# Antibody recognition of a bacterial FCP1 homology domain

The target is an FCP1 homology domain-containing protein from bacteria.

Target sequence: MKNREWHKEKIVSIDFDGVLSQYNGWEGEDITGKPIIGAKDFILRLIESGYKPVVFTTRNPELISSWLNEFGFPDIEVTNTKYPSLVYIDDRCVKFDGDFSKLDSDLKDYDVYWRKKDNRIFDSLKDSKK

Starting antibody Fv, numbered sequentially along each chain: VH: EVQLQQSGPELVQPGASVKISCKTSGYGLAKQDKHWVKQSHGKSLEWIGGINYKTDETSYKQSFKDKATLTVDKSSSTAYMELNSLTSEDSAVYYCATNAFQYWGQGTLVTVSA VL: DILLTQSPAILSVSPGERVSFSCRASQSIDFKLHWFQQRINGSPRLLIEYADRLLSGIPSRFSGSGSGTDFTLTINSVESEDIADYYCQQLFKKPYTFGSGTKLEIK

Predicted complex (target, then binder):
């Protein structure tokens, strides 16, 4: 870790659930979906293009490494730690372009698939003080 | 692109041993587990065993436990299968494949002379 | 060991016909079944991984379906280059067994 030159590694951090693996809601630490169609080919294209894909996950890295091996993915690093990366690929994110007014709007309209309708994150935070 | 290059054909006498190599080239898949498969003339495919690239842990079909020995040389990305005490029943084409069996070598013909 | 039974042993069809290959497992293997094509003097070629996932570079006329114990490979409109032996393989439990194959012949 101390001798690692992060920006020379060209890291692309990639979430596991909902990006590499089909996600049907949380079903336990040991239950994971099939690979998403095209995921393995995408990882291979990243490597061939000179980038280092790294799986950034909340799951046990050993279990995810075994999953990657089972489904024939390249041997790639899996981590619970957020690495300095060129980009972060996640099915749940908001791109920030330096404009907090736009960010407010993006959060207000954000549809989070695990929440009920009309329970937006920004509106909830906005009403925390009375 | 990924390629698995196997060593050439072997003509050997009964009782001899043979060691088949399988060199993997191409980004991303050189460090995958390797599997070995037997195909006798006119017959189906039969899984022999596999070797974990990282741990060197092997697994074998029971009928091959005393016949085949799998190893890997990580520095050259080359997997090996040694077949011992050869008989005419061991005459076959032998393939190596990556984990999940997406990429296959060209096959190595082993002929045990009568 | 998990037995895979392929039927029929031989399929003989005309170009353009739809054909289906059957593979049945002796116990549930979930979705962990692969389909291979092997042309004469060739290595096995993976067509379909995990029951229904068509590999990149494989013609779209090939498709797979099934789960559990019953699996089907389908060629929607057979072409002359499809002359080959077709094998199924289970990846659910070691030893990773193969079916006995189905030979496709084109009239």
């Amino acid at each position: 870790m101390k001798n690692r030159e992060w920006h020379k590694e060209k890291i692309v951090s990639i979430d596991f659930d909902g990006v590499l693996s089909q996600y049907n809601g949380w079903e336990g630490e040991d239950i994971t979906g099939k690979p998403i169609i095209g995921a393995k080919d995408f990882i291979l294209r990243l490597i061939e293009s000179g980038y280092k894909p790294v799986v950034f996950t909340t799951r046990n890295p050993e279990l995810i490494s075994s999953w990657l091996n089972e489904f024939g993915f390249p041997d790639i690093e899996v981590t619970n730690t957020k690495y300095p990366s060129l980009v972060y690929i996640d099915d749940r994110c908001v791109k920030f372009d330096g404009d907090f007014s736009k960010l407010d709007s993006d959060l207000k309209d954000y549809d989070v698939y695990w929440r009920k309708k009309d329970n937006r994150i920004f509106d909830s935070l906005k009403d925390s003080k009375k | 692109e990924v390629q698995l290059q196997q060593s050439g054909p072997e003509l050997v006498q009964p009782g001899a041993s043979v060691k088949i190599s399988c060199k993997t080239s191409g980004y991303g898949l050189a460090k995958q587990d390797k599997h070995w498969v037997k195909q006798s003339h006119g017959k189906s495919l039969e899984w022999i065993g596999g070797i974990n690239y990282k741990t060197d842990e092997t697994s074998y079909k029971q009928s091959f436990k005393d016949k085949a020995t799998l190893t890997v040389d990580k520095s050259s990305s080359t997997a090996y299968m040694e077949l011992n005490s050869l008989t005419s029943e061991d005459s076959a084409v032998y393939y190596c494949a990556t984990n999940a069996f997406q990429y296959w070598g060209q096959g190595t013909l082993v002929t045990v002379s009568a | 060991d998990i037995l895979l039974t392929q039927s029929p042993a031989i399929l003989s069809v005309s170009p353009g016909e739809r054909v289906s290959f059957s593979c049945r497992a002796s116990q549930s293997i979930d979705f962990k079944l692969h389909w291979f094509q092997q042309r004469i003097n060739g290595s096995p070629r993976l067509l379909i991984e995990y029951a229904d996932r068509l590999l990149s570079g494989i013609p779209s006329r090939f498709s797979g379906s099934g789960s559990g114990t019953d699996f089907t490979l389908t060629i929607n409109s057979v072409e002359s280059e499809d002359i080959a032996d077709y094998y199924c393989q289970q990846l659910f439990k070691k030893p990773y067994t193969f079916g006995s194959g189905t030979k496709l012949e084109i009239k």

All structures and binding changes described here are computational predictions, not measurements.

## CDR-H1 and CDR-L1

The first candidate changes K to R at VH position 31 and K to Y at VL position 32, and it scores below the starting design. VH R31 forms a salt bridge with target D75, which lysine only grazes. However, VL Y32 gives up a salt bridge with target E70 for marginal contact with E70 and F71. The lost charge pair probably outweighs the new one, and the starting design remains the parent.

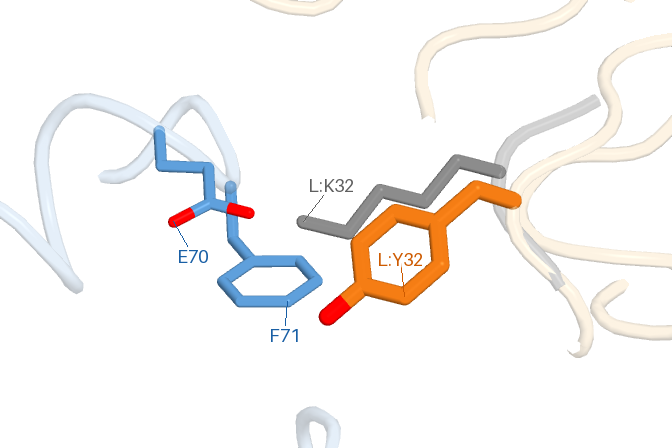
K to Y at VL position 32 beside target E70 and F71, with the old side chain gray, the new one orange and target residues blue. Here and below, any dashes link polar atoms that lie close in one sampled model; the text goes by what most predictions agree on, which may be fewer bonds.

Changing Y to S at VH position 27 and F to Y at VL position 31 leaves predicted binding about the same. Serine loses the tyrosine's contact with target I47, while either ring at VL 31 rests against target K34 and F71. Neither the I47 contact nor the added hydroxyl appears decisive, and the parent stays.

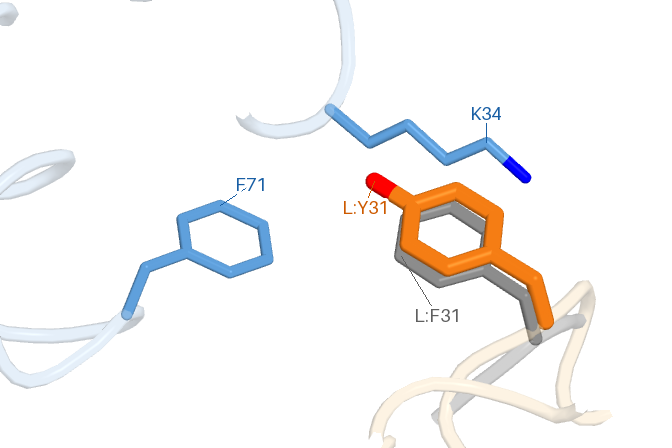
F to Y at VL position 31, with target K34 and F71.

With Q to M at VH position 32 and D to S at VL position 30, the modelled interaction gets stronger. Glutamine hydrogen-bonds to the backbone of target G72 and F73, whereas methionine lies against L44, F73 and P74, a nonpolar patch formed by a helix and a loop. Nearby, the backbones of VH Y27 and G28 gain hydrogen bonds to target E48, and VH K31 pairs its backbone with that of target D75. VH L29 loses its packing on the patch, and VH K54 its salt bridge to target D75.

Neither residue at VL 30 holds a lasting contact, so the flexible, hydrophobic methionine is the likelier cause. Both substitutions pass into the new parent.

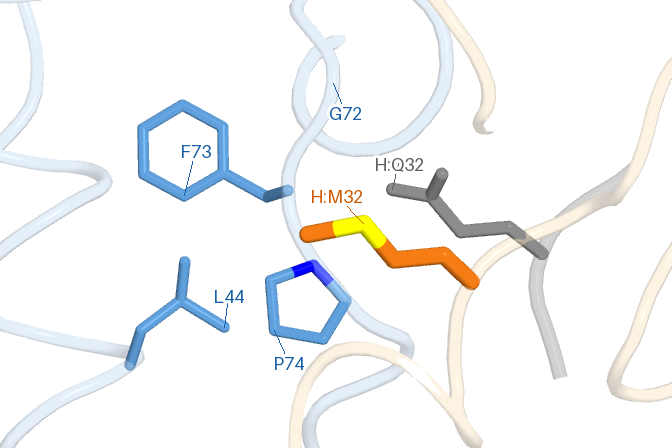
Q to M at VH position 32, with target L44, G72, F73 and P74.

## CDR-L2, CDR-H3 and CDR-H1

The next candidate, Y to R at VL position 50 with D to L at VL position 52, is predicted to weaken binding. Arginine stays against target F71 and replaces a hydrogen bond to the E70 backbone with a salt bridge to its side chain. Leucine cannot maintain the aspartate's salt bridge with target K34, and both VL F31 and VH Y103 lose their packing. Leaving K34 without its acidic partner may be part of the cost. Neither substitution is kept.

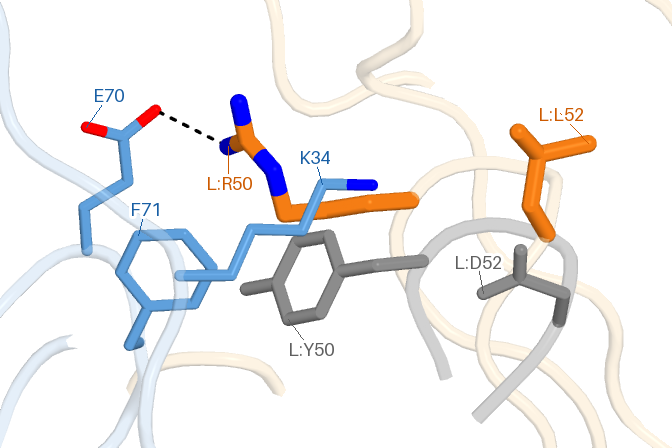
Y to R at VL position 50 and D to L at VL position 52, with target K34, E70 and F71.

Combining N to A at VH position 99 with R to Q at VL position 53 scores about level with the parent. In CDR-H3, alanine still touches target G72 but cannot make the asparagine's hydrogen bonds to the N69 and F73 backbone. VL Q53 preserves the arginine's contacts with target K34 and P35 and adds I37. A loss in VH may cancel a gain in VL, or both may matter little. The parent is unchanged.

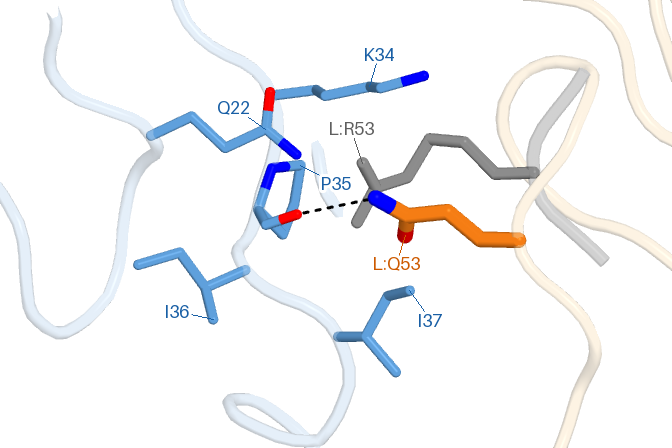
R to Q at VL position 53, with target Q22, K34, P35, I36 and I37.

Substituting G to I at VH position 28 and L to I at VH position 29 makes the modelled interaction weaker. VH I28 reaches target L44, I47 and P74, while VH I29 makes no lasting contact. The backbone hydrogen bonds from CDR-H1 to target E48 and D75 disappear, and VH M32 parts from target L44. Bulky, beta-branched residues plausibly disturb the loop's fit by more than their new packing repays, and the pair is dropped.

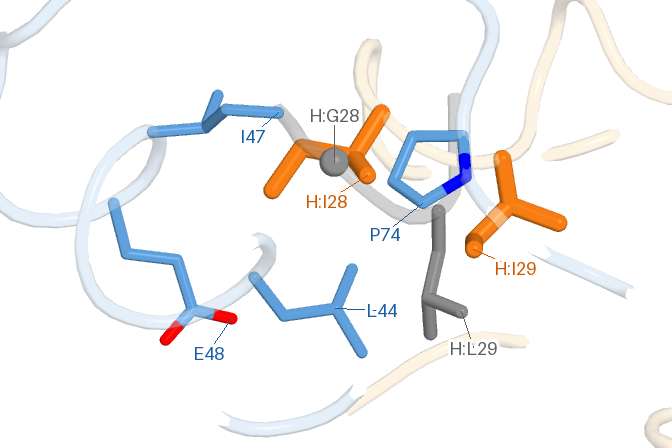
G to I at VH position 28 and L to I at VH position 29, with target L44, I47, E48 and P74.

A candidate with K to R at VH position 31 and R to Q at VL position 53 scores above the parent. VH R31 keeps the backbone pairing with target D75 and adds a salt bridge and a side-chain hydrogen bond to the D75 backbone. VL Q53 again reaches target I37, and it removes a positive charge from beside target K34. VH K54 also regains its bridge to target D75, and VL Y50 shifts its hydrogen bonding from target E70 to K34.

Both substitutions suit the local charge, although each has appeared before with another partner and without a net gain. They are carried forward together.

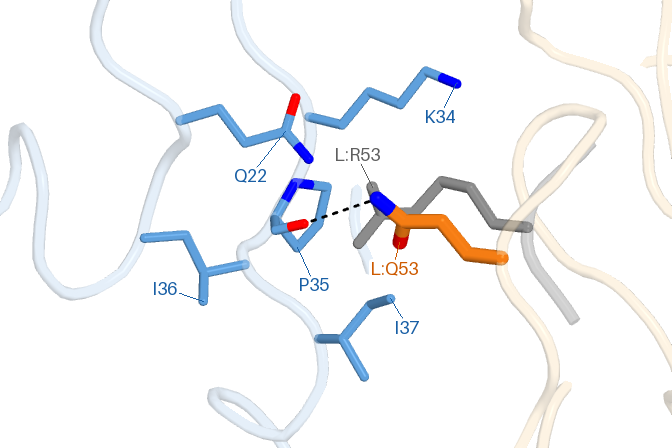
R to Q at VL position 53, shown among target Q22, K34, P35, I36 and I37.

## The target's L44 patch and K34 loop

Changing R to K at VH position 31 and M to Q at VH position 32 is predicted to weaken binding greatly. Lysine loses hold of target D75, and glutamine trades the nonpolar patch for hydrogen bonds to the target G72 and F73 backbone. VH Y53 and N99 lose contacts too, which suggests that this stretch of CDR-H1 helps seat the neighbouring loops. The parent stands.

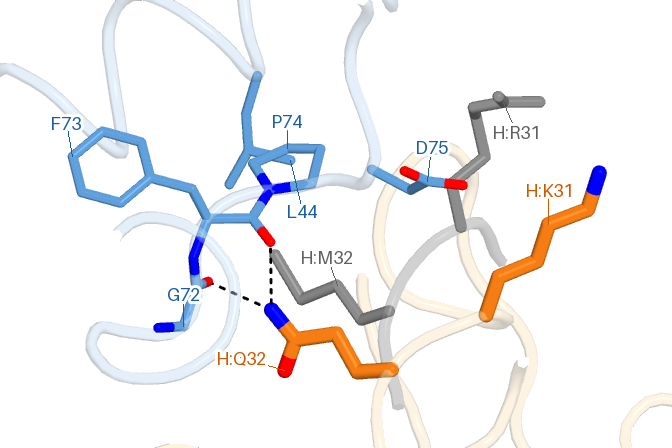
R to K at VH position 31 and M to Q at VH position 32, with target L44, G72, F73, P74 and D75.

When R to K at VH position 31 comes with Q to N at VL position 53, the modelled interaction hardly changes. With VH M32 present, lysine retains the backbone pairing with target D75, though the salt bridge goes. The shorter VL N53 keeps target P35 and I37 but loses K34. This candidate is not adopted, but it suggests that arginine at VH 31 is dispensable here and that the preceding large drop owes much to losing methionine.

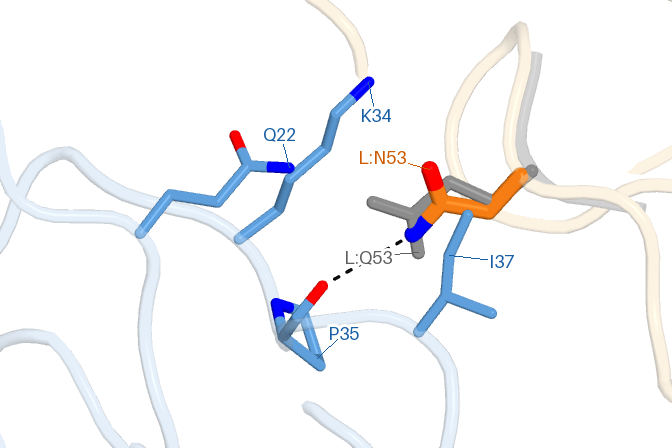
Q to N at VL position 53, with target Q22, K34, P35 and I37.

The pairing of G to S at VH position 28 with D to R at VL position 52 scores far below the parent. Serine adds contact with target I47 and hydrogen bonds to E48. VL R52, however, loses the salt bridge to target K34, and the hydrogen bonds from VL Y50 and Q53 to that target loop also break. Reversing the charge near a lysine is the likelier source of the damage. Both substitutions are discarded.

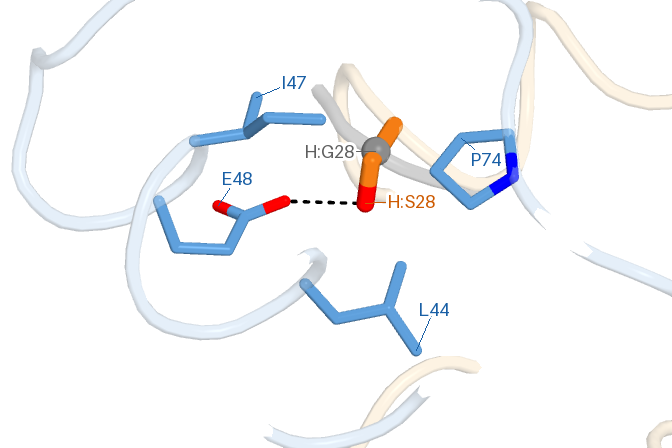
G to S at VH position 28, with target L44, I47, E48 and P74.

With Y to N at VH position 27 and G to A at VH position 28, predicted binding holds roughly steady. The tyrosine's contact with target I47 goes, but alanine fits against L44, I47 and E48, and both new residues bond to E48 through their backbones. VH M32 loses target L44 and VH K54 loses its salt bridge, perhaps offsetting those gains. A small side chain at VH 28 seems tolerated, and the parent is retained.

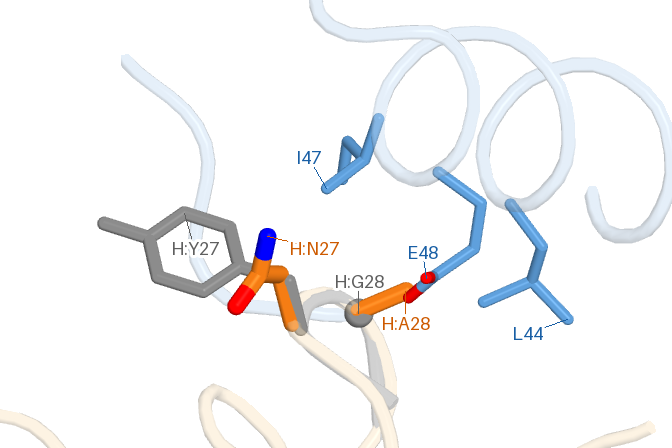
Y to N at VH position 27 and G to A at VH position 28, with target L44, I47 and E48.

## CDR-H2 and the surrounding interface

Another candidate carries D to L at VH position 33 and Y to F at VH position 53, and the modelled interaction gets much weaker. Leucine cannot reproduce the aspartate's hydrogen bond to target N69, and phenylalanine lacks the tyrosine's contact with target D75. VH R31 also loses its hydrogen bonds to the target D75 backbone, and VH M32 slips from target L44. The removed polar groups may help position these loops, though their roles cannot be separated. The parent stays.

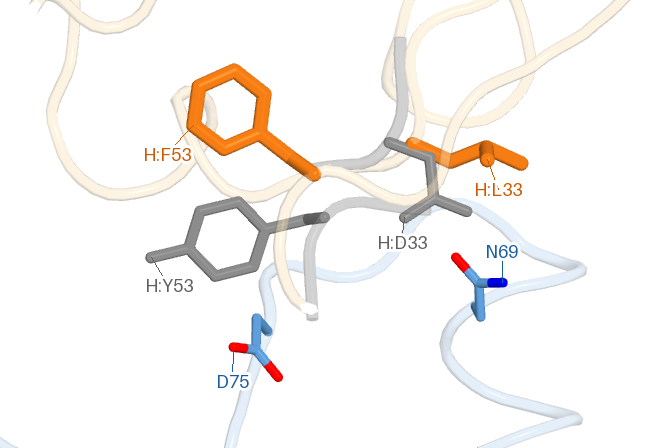
D to L at VH position 33 and Y to F at VH position 53, with target N69 and D75.

Together, K to R at VH position 54 and Y to F at VL position 50 are predicted to strengthen binding. Arginine keeps the salt bridge with target D75, lies against that residue and hydrogen-bonds to the I76 backbone, as its broad guanidinium group allows. VL F50 preserves the backbone hydrogen bond to target K34 and the contact with F71, but loses P35. The added contacts point to arginine, although the pair does not isolate it. This candidate becomes the parent.

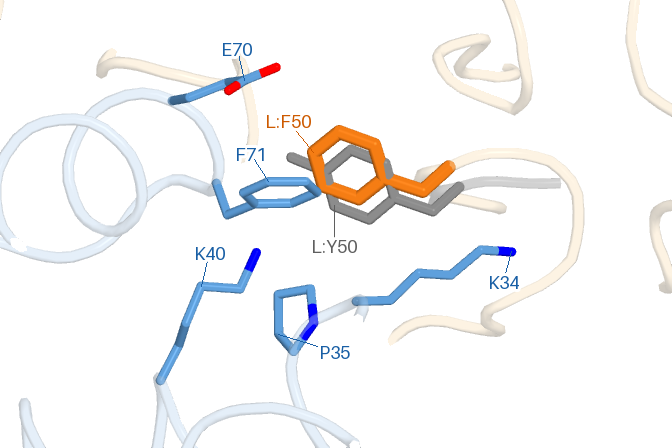
Y to F at VL position 50, with target K34, P35, K40, E70 and F71.

Changing G to R at VH position 26 and L to A at VL position 91 scores about the same as the parent. Arginine gains a salt bridge with target E48, while VH Y27 loses its backbone hydrogen bond to that residue, so one interaction may simply replace another. In CDR-L3, alanine gives up only a glancing contact with target E70. Neither substitution is kept.

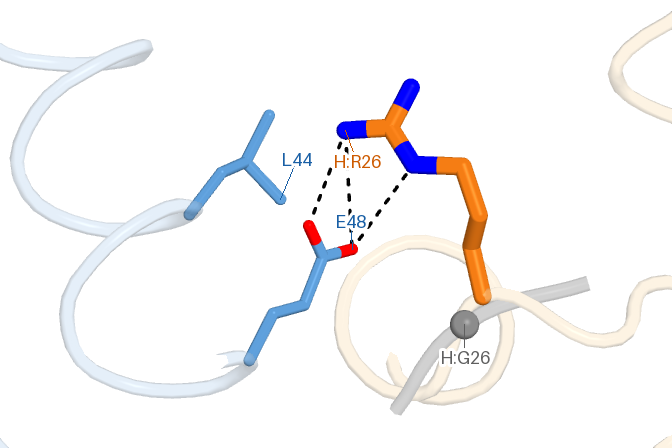
G to R at VH position 26, with target L44 and E48.

## The interface as a whole

The best design carries VH R31, M32 and R54 with VL S30, F50 and Q53. It scores far above the starting design, and its interface is predicted with confidence.

Its sequence: VH: EVQLQQSGPELVQPGASVKISCKTSGYGLARMDKHWVKQSHGKSLEWIGGINYRTDETSYKQSFKDKATLTVDKSSSTAYMELNSLTSEDSAVYYCATNAFQYWGQGTLVTVSA VL: DILLTQSPAILSVSPGERVSFSCRASQSISFKLHWFQQRINGSPRLLIEFADQLLSGIPSRFSGSGSGTDFTLTINSVESEDIADYYCQQLFKKPYTFGSGTKLEIK

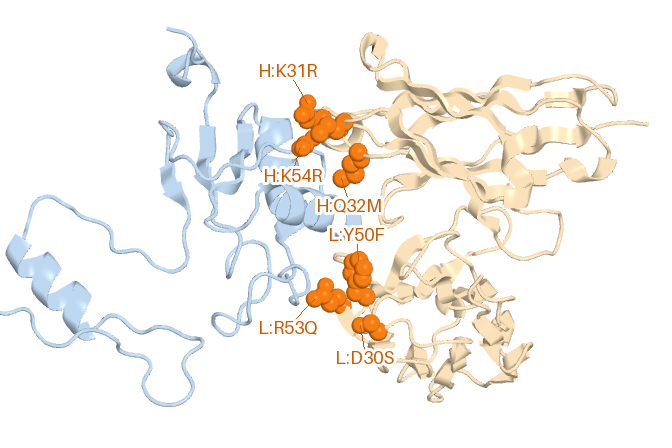
The final complex, with the target pale blue, the binder pale orange and side chains that differ from the start as orange spheres.

In VH, the predictions favor a flexible hydrophobic side chain at position 32 against target L44, F73 and P74. They favor arginine facing target D75 at VH 54 and, less clearly, at VH 31. The polar pair VH D33 and Y53 is best preserved against target N69 and D75, and a small residue at VH 28 appears to let the backbone approach target E48.

In VL, they favor complementary charges, with lysine at position 32 for target E70 and aspartate at position 52 for target K34. Aromatic rings at VL 31 and 50 suit target F71, and a neutral amide at VL 53 suits the target P35 backbone.

Because the substitutions come in pairs, these assignments remain inferences. The predictions argue against breaking those VL salt bridges, returning glutamine to VH 32, placing bulky branched residues at VH 28 and 29, or stripping the polar groups from VH 33 and 53.